A binder for this site on 2-isopropylmalate synthase LeuA, a Mycobacteriaceae protein represented here by its allosteric (dimerisation) domain, has a mixed chemical problem to solve. Helices, strands and loops bring greasy side chains together with polar and charged ones. Covering the greasy ones releases water, but any polar group buried along the way needs a new partner. Every structure and binding effect below is computed, not measured.

The target sequence is: MDVPLPRGLREEAHAPTFQAFLAQYPPSPGPLQLNRWICVDEGRPATRWGPQARNYQATLAFGDRVSTSSATACGPVAALTEMLYQRGIAVELTAFHQLPAGEHTATFLRGSDGGRSEWGLGLADDPTSSALHAVIACANRLLSS

The starting design, a 63-residue minibinder, is: MKAYKLGENYYLLVFYDDLPKKYEYMLIEKNGNIVGSKADDSDEDEVVEKAKKYFYEEYIKKQ

Predicted structure:
């Protein structure tokens, strides 16, 4: 049996149905793309103090401008948001829901730039890629104001 | 909830929503942009096939 849509997602989005959700968050293609993602030191073990910061690199496209960014963070989402902040794109996470979707993972993420909030949806084979795509989608929606 | 890959650049996300008690589906671009959605009271397998046909005709073929 498939996992039902989280009740919290509808409440956090103030939407009783997905049709109502879509009416609040119309499609908003944007210039930002994540072309490549690497954890540079992925093989390093965690310590007994928990996960340590790791070094990440990404290739990000903004329109037709492509560049490489890096960040040190305790996880890939934090690293990506830091890379976006380096480019003047603020995305502070305020909600995060990750669900299995058959052989894929769906991520519903809400982020804020300090003035407004938007949802982002990511789909991928693994939870990390799914979450990173959700961040990019959220950032694009914030940029389309 | 299940996702189905459609070609290179799209996903079809299918889920049961208990607040109209129907299956719903969304066509989502690889970048996470939602390009369309619809609700249907058919069973899951029938909804998936209808949704694939509808989105191919309306969104993918017209690119």
């Amino acid at each position: 049996m498939d996992v039902p849509l989280p009740r919290g997602l509808r409440e956090e989005a103030h939407a009783p149905t997905f049709q109502a959700f879509l009416a609040q968050y119309p499609p908003s293609p944007g210039p930002l793309q994540l072309n490549r993602w690497i954890c540079v030191d992925e093989g390093r073990p965690a310590t007994r103090w928990g996960p340590q910061a790791r070094n990440y690199q990404a290739t990000l496209a903004f329109g037709d401008r492509v560049s490489t960014s890096s960040a040190t963070a305790c996880g890939p989402v934090a690293a990506l948001t830091e890379m976006l902040y380096q480019r003047g794109i603020a995305v502070e996470l305020t909600a995060f829901h990750q669900l299995p979707a058959g052989e894929h993972t769906a991520t519903f993420l809400r982020g804020s730039d300090g003035g407004r909030s938007e949802w982002g949806l990511g789909l991928a084979d693994d939870p990390t890629s799914s979450a990173l795509h959700a961040v990019i989608a959220c950032a694009n929606r914030l940029l389309s104001s | 909830m299940k996702a189905y890959k459609l070609g290179e650049n799209y996903y079809l996300l299918v889920f049961y929503d208990d607040l109209p008690k129907k299956y719903e589906y969304m066509l989502i671009e690889k970048n996470g942009n939602i390009v369309g959605s619809k609700a249907d009271d058919s069973d899951e397998d029938e909804v998936v096939e209808k949704a694939k046909k509808y989105f191919y005709e309306e969104y993918i073929k017209k690119q």

This design has no reliably predicted position on the target. Each variant is made from, and compared with, the best design so far, which I call the parent. All swaps are in the binder.

With Glu24Asp, the predicted association with the target seems to hold. This third-strand swap keeps the negative charge and shortens the side chain by one methylene. Neither version docks convincingly, so there are no contacts to compare, and the parent stays.

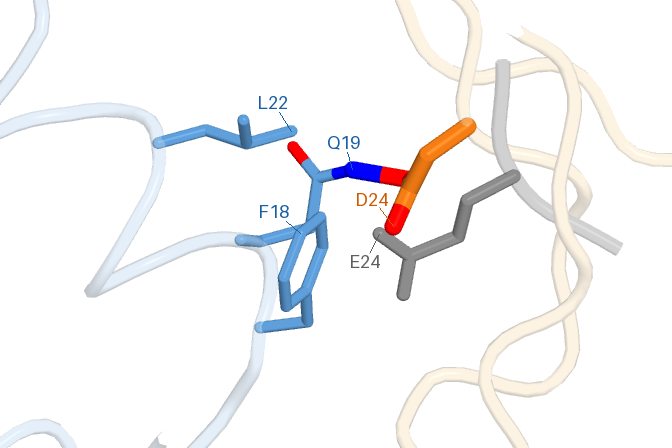
Glu24Asp is shown with target Phe18, Gln19 and Leu22, the old side chain in gray, the new one in orange and target residues in blue. Throughout, dashed lines are the polar contacts of just the one model drawn; the description keeps to bonds found in a majority of the models.

Ala3Leu is predicted to leave the binder holding the target less tightly. It replaces a methyl on the first strand with a larger, branched hydrocarbon. The binder's placement is uncertain either way, so no particular contact can take the blame.

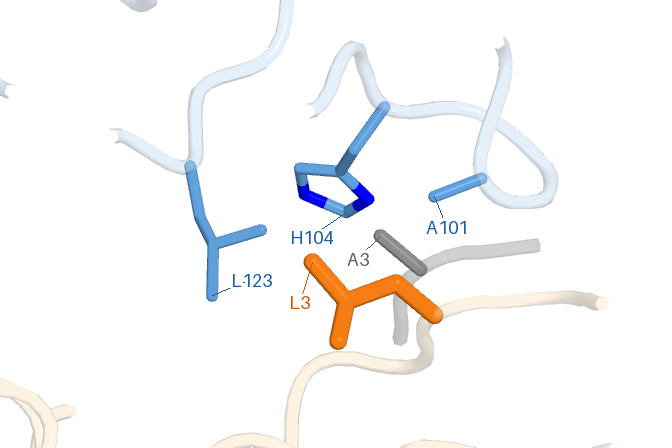
Ala3Leu is shown with target Ala101, His104 and Leu123.

For Asp17Val plus Ile34Val, the computed effect on binding is unfavorable. The first swap removes a charge from the second strand, and the other trims a loop residue by one carbon. There is still no dependable complex to explain the result, and the pair is dropped.

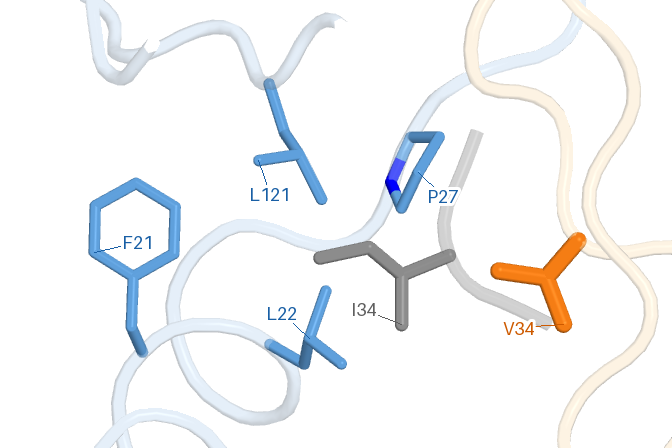
Ile34Val is shown with target Phe21, Leu22, Pro27 and Leu121.

Honestly, the Asp17Gln mutant looks like a step backward in the prediction. Glutamine keeps the position polar but is neutral and longer. With neither design settling on the target, I can't say which difference matters.

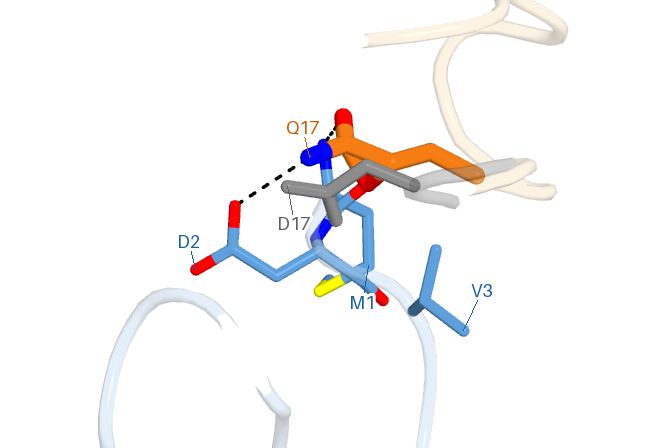
Asp17Gln is shown with target Met1, Asp2 and Val3, the old binder superimposed on the new pose.

The predicted outcome of Met26Ala with Ile34Val is a gain in binding, and the binder now takes up a well-defined position. Its loop residue Val34 rests against target Leu22 and Tyr25 and shares a backbone hydrogen bond with Tyr25. Ala26, on the binder's third strand, only grazes target Leu22. Perhaps the smaller side chains let the surfaces approach more closely, but neither swap is tested alone, so the credit belongs to the pair. Both go into the new parent.

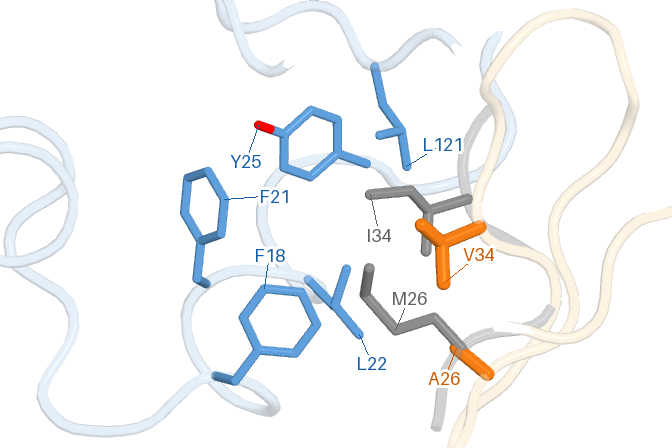
Met26Ala and Ile34Val are shown with target Phe18, Phe21, Leu22, Tyr25 and Leu121.

With Tyr11Lys and Lys38Arg, the modelled association seems to deteriorate sharply. In the parent, second-strand Tyr11 lies against target His104 and Leu123, while fourth-strand Lys38 just brushes target Gln19. The variant loses its defined placement. Trading a packed aromatic ring for a flexible cation is the likelier culprit, though the arginine cannot be cleared.

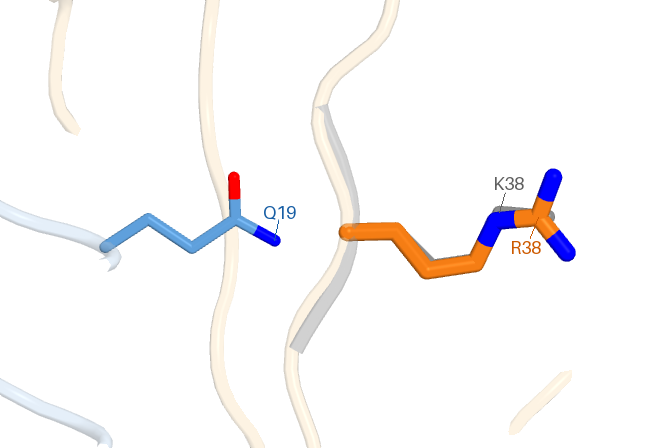
Lys38Arg is shown with target Gln19, the variant overlaid on the parent's pose.

Together, Met1Lys, Phe15Gln and Ala39Trp are expected to leave the binder attached far less tightly. The parent's Met1 nestles among target Phe18, Leu99, Ala101 and Phe108, with a backbone hydrogen bond to Gly102. Its second-strand Phe15 also meets target Phe18, whereas its fourth-strand Ala39 hardly reaches Gln19. No credible complex survives. Plausibly the charge and the amide suit that greasy patch poorly, although the added tryptophan bulk could also contribute.

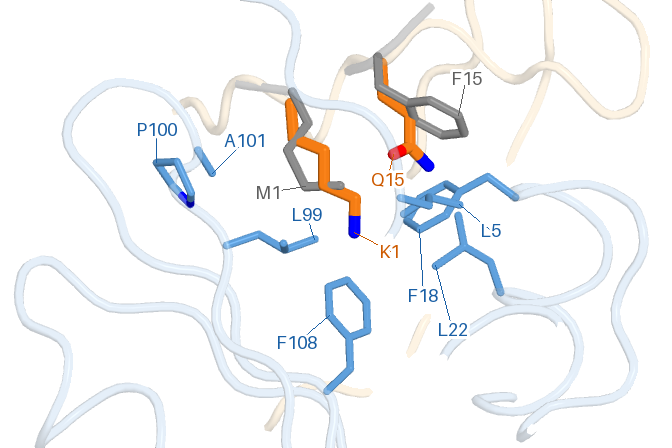
Met1Lys and Phe15Gln are overlaid on the parent's pose, with target residues including Phe18, Leu99, Ala101 and Phe108.

For Ile28Arg with Val34Ile, the computed effect is strongly unfavorable. The parent's third-strand Ile28 covers target Leu121 and Leu123, which offer nothing to compensate a buried arginine charge. Val34Ile restores the starting residue where the binder meets target Leu22 and Tyr25. Either swap could explain why the variant no longer docks reliably.

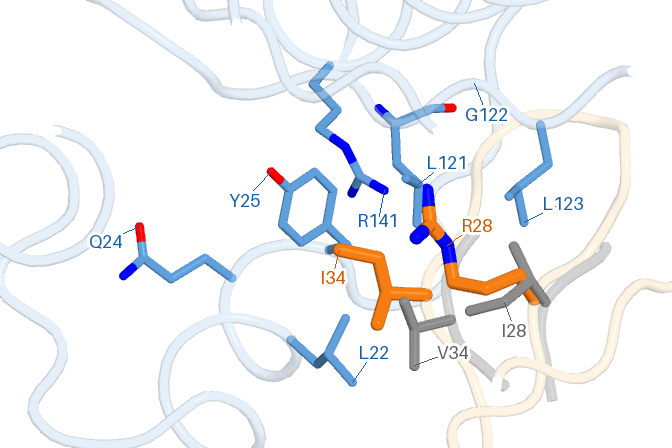
Ile28Arg and Val34Ile are overlaid on the parent's pose, with target residues including Leu22, Tyr25, Leu121 and Leu123.

The mutant carrying Met1Trp, Glu24Asp and Ala26Asp looks like a big step backward in the model, and its position becomes uncertain. A rigid indole may not fit where flexible Met1 does. The parent's Glu24 touches target Gln19 and hydrogen bonds to its backbone, which a shorter acid might not reach, and Asp26 would put a charge beside target Leu22. These explanations cannot be separated here.

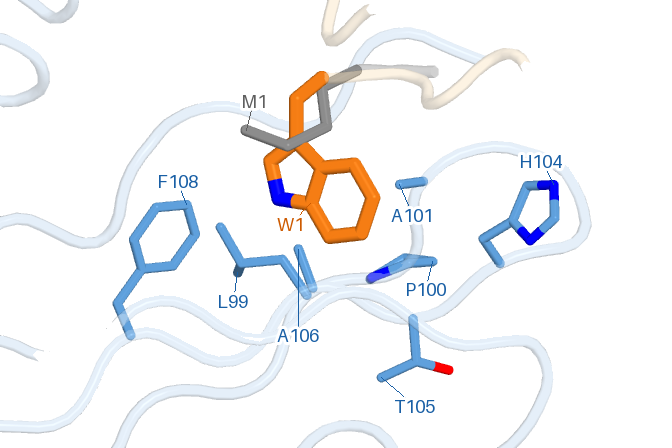
Met1Trp is overlaid on the parent's pose, with target residues including Leu99, Ala101, Ala106 and Phe108.

The predicted outcome of Tyr11Asp, Phe15Leu and Val34Asp is a large loss of binding. These swaps alter the residues covering target His104 and Leu123, Phe18, and Leu22 and Tyr25, respectively, and no clear binding arrangement remains. Carboxylates are costly to strip of water, so I suspect the aspartates, but losing the ring at binder position 15 may hurt too.

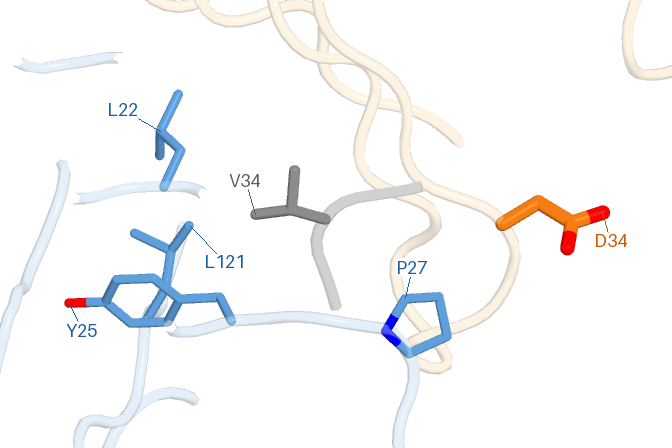
Val34Asp is overlaid on the parent's pose, with target Leu22, Tyr25, Pro27 and Leu121.

With Ala3Trp alone, the computed association seems to deteriorate badly. Binder Ala3 makes a backbone hydrogen bond with target Ala101 and tucks against His104, while the tryptophan variant finds no settled position. Backbones that close probably leave little room for a large side chain.

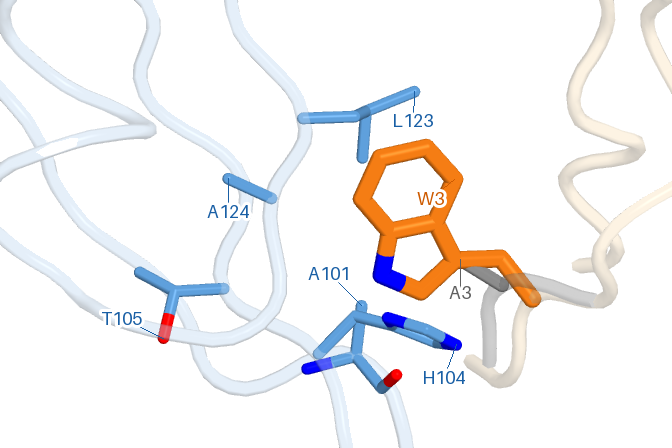
Ala3Trp is overlaid on the parent's pose, with target residues including Ala101, His104 and Leu123.

Ala3Ile is predicted to leave the binder gripping much less tightly. The contacts with target Ala101 and His104 give way to an uncertain placement again. Isoleucine is smaller than tryptophan and generally comfortable in strands, so the inferred size limit looks strict, consistent with the earlier leucine result.

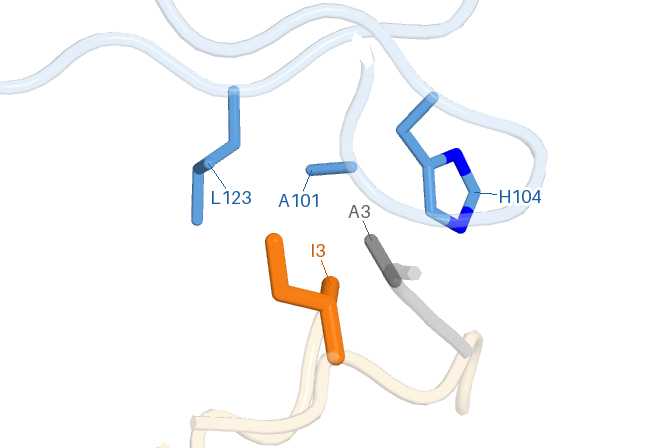
Ala3Ile is shown with target Ala101, His104 and Leu123.

For Ala3Gln, Leu13Gln and Phe15Ile, the modelled effect is heavily unfavorable, with no trustworthy complex. The parent's Leu13 and Phe15 project from the same face of the second strand onto target Phe18. The variant makes one polar and takes the ring from the other while also enlarging position 3, so crowding and poorer hydrophobic cover are both candidates.

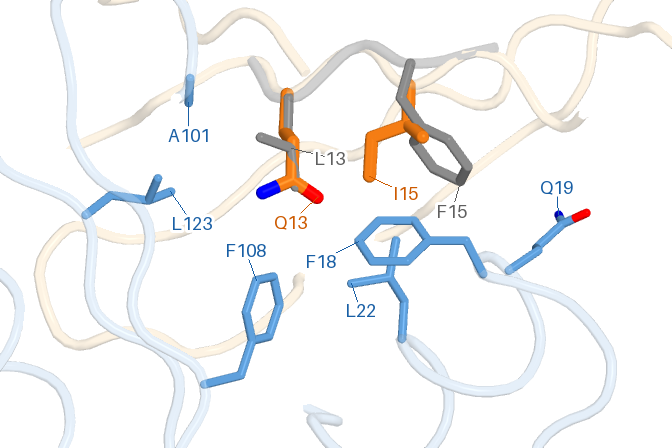
Leu13Gln and Phe15Ile are overlaid on the parent's pose, with target residues including Phe18, Leu22 and Phe108.

Honestly, the Ser37Tyr mutant looks like a major improvement in predicted binding. On the binder's fourth strand, serine offers a hydrogen bond to target Gln19, whereas tyrosine spreads across Phe18, Gln19 and Leu22. The ring probably covers helix surface that serine is too small to reach.

The interface shifts elsewhere too. Binder Leu19 now meets target Thr17, binder Ala26 meets Phe18, and the backbone of binder Gly32 hydrogen bonds to target Tyr25. In exchange, binder Met1 gives up its Phe18 contact and Gly102 hydrogen bond, and binder Asp17 loses a hydrogen bond to the Phe18 backbone. This variant becomes the parent.

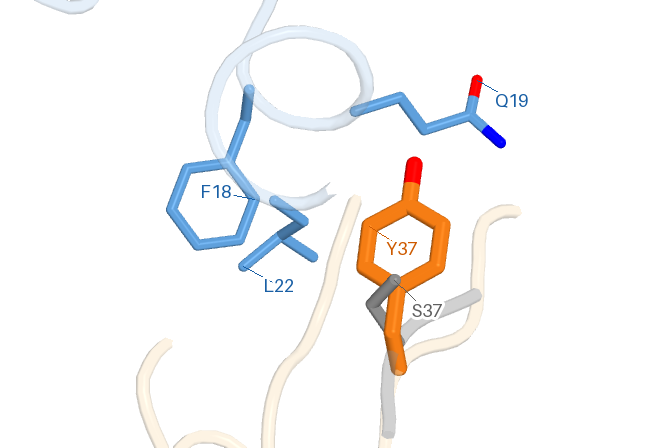
Ser37Tyr is shown with target Phe18, Gln19 and Leu22.

The computed outcome of Asp17Val on this parent is a large loss of binding. The aspartate only skims target Phe18, and the valine leans on target Asp2 instead. Meanwhile, the contacts just gained by binder Leu19, Ala26 and Gly32 disappear, suggesting that the cost lies in how the whole binder sits.

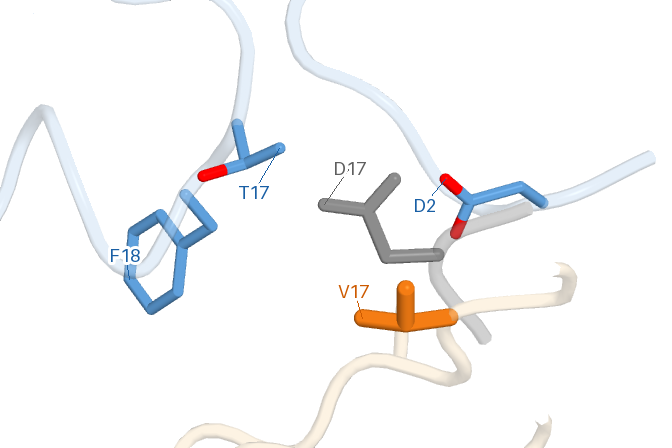
Asp17Val is shown with target Asp2, Thr17 and Phe18.

With Asp17Val and Ser42Ala, the predicted association seems to deteriorate steeply. Here Val17 finds no lasting partner, and binder loop position 42 has none before or after. Binder Leu13 gains contact with target Phe18, but the Leu19 and Gly32 interactions go again, along with binder Asn33's packing against target Pro27. The alanine provides no rescue, and the parent stands.

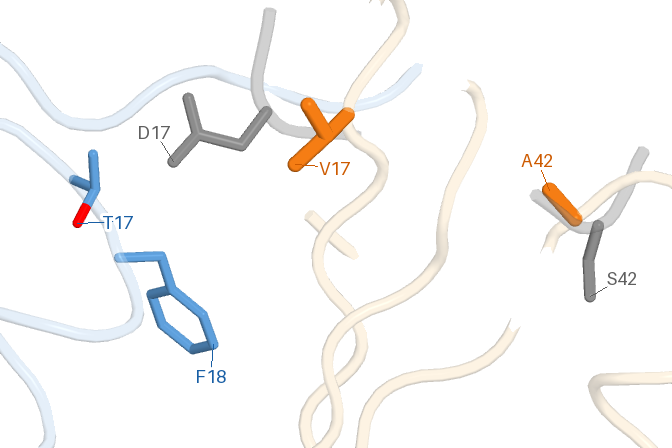
Asp17Val and Ser42Ala are shown with target Thr17 and Phe18.

Together, Phe15Trp, Asp17Val and Leu19Lys are predicted to leave the binder holding the target more tightly. Where Phe15 meets only target Phe18, the larger Trp15 spans Val3, Phe18 and Leu22. Val17 rests on target Asp2, and the loop's Lys19 gives up leucine's contact with target Thr17. Binder Met1 and Leu13 pick up target Phe18 as Ala26 and Tyr37 release it, binder Lys2 meets target Gly102, and the Gly32 hydrogen bond is lost.

Broader cover by the indole is a tempting explanation, since Asp17Val alone fares so poorly, but nothing separates it from Leu19Lys or from the combination. All three swaps are kept.

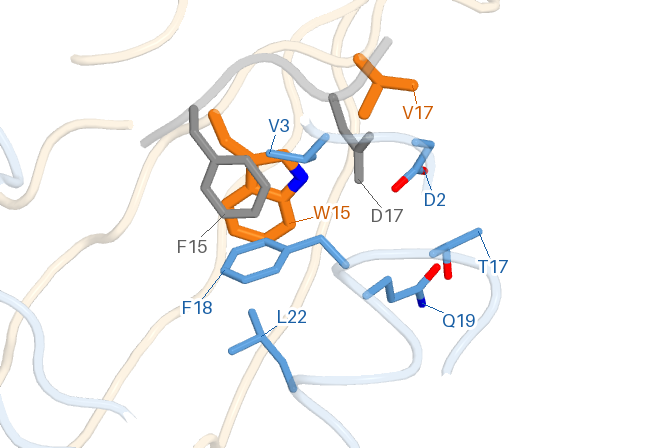
Phe15Trp and Asp17Val are shown with target residues including Asp2, Val3, Phe18 and Leu22.

That variant is the best overall, with a confidently modelled interface and far better predicted binding than the start. It carries Phe15Trp, Asp17Val, Leu19Lys, Met26Ala, Ile34Val and Ser37Tyr.

Its sequence is: MKAYKLGENYYLLVWYVDKPKKYEYALIEKNGNVVGYKADDSDEDEVVEKAKKYFYEEYIKKQ

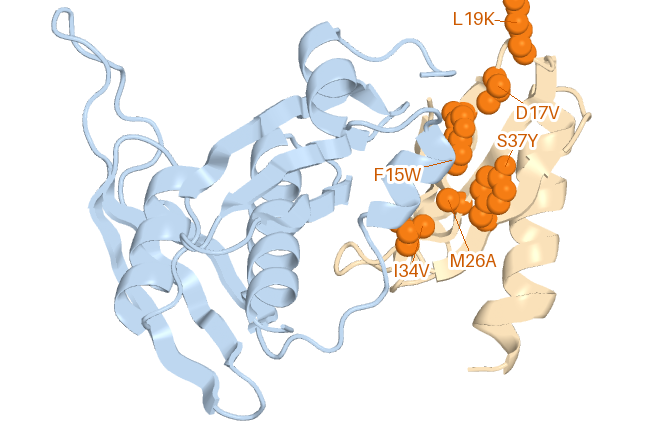
The whole final complex is shown with the target pale blue, the binder pale orange and side chains that differ from the start as orange spheres.

What the predictions favor is hydrophobic cover for the target's helix and strands, supported by backbone hydrogen bonds. Over target Phe18, Gln19 and Leu22, that means aromatics at binder positions 15 and 37 alongside Leu13, with Tyr37 the only gain traced to a single swap. In the final complex that tyrosine both touches and hydrogen bonds to Gln19. On the target's strands, the favored arrangement puts binder Met1 against Leu99 and Phe108, binder Tyr11 against His104 and Leu123, and binder Ile28 against Leu121 and Leu123.

Where the backbones meet, the models prefer compact binder residues: Ala3 opposite target Ala101, and Val34, introduced with Ala26, opposite target Tyr25. Polar chemistry has its place at binder Asn33, which hydrogen bonds to target Arg141 and the Ser28 backbone, while binder Glu24 remains close to the like charge of target Asp2. The predictions argue against enlarging position 3 or replacing Asp17 on its own and, on the weaker evidence of combined swaps, against putting charged or polar side chains at positions 1, 11, 13, 15, 26, 28 and 34 in place of their hydrophobic packing.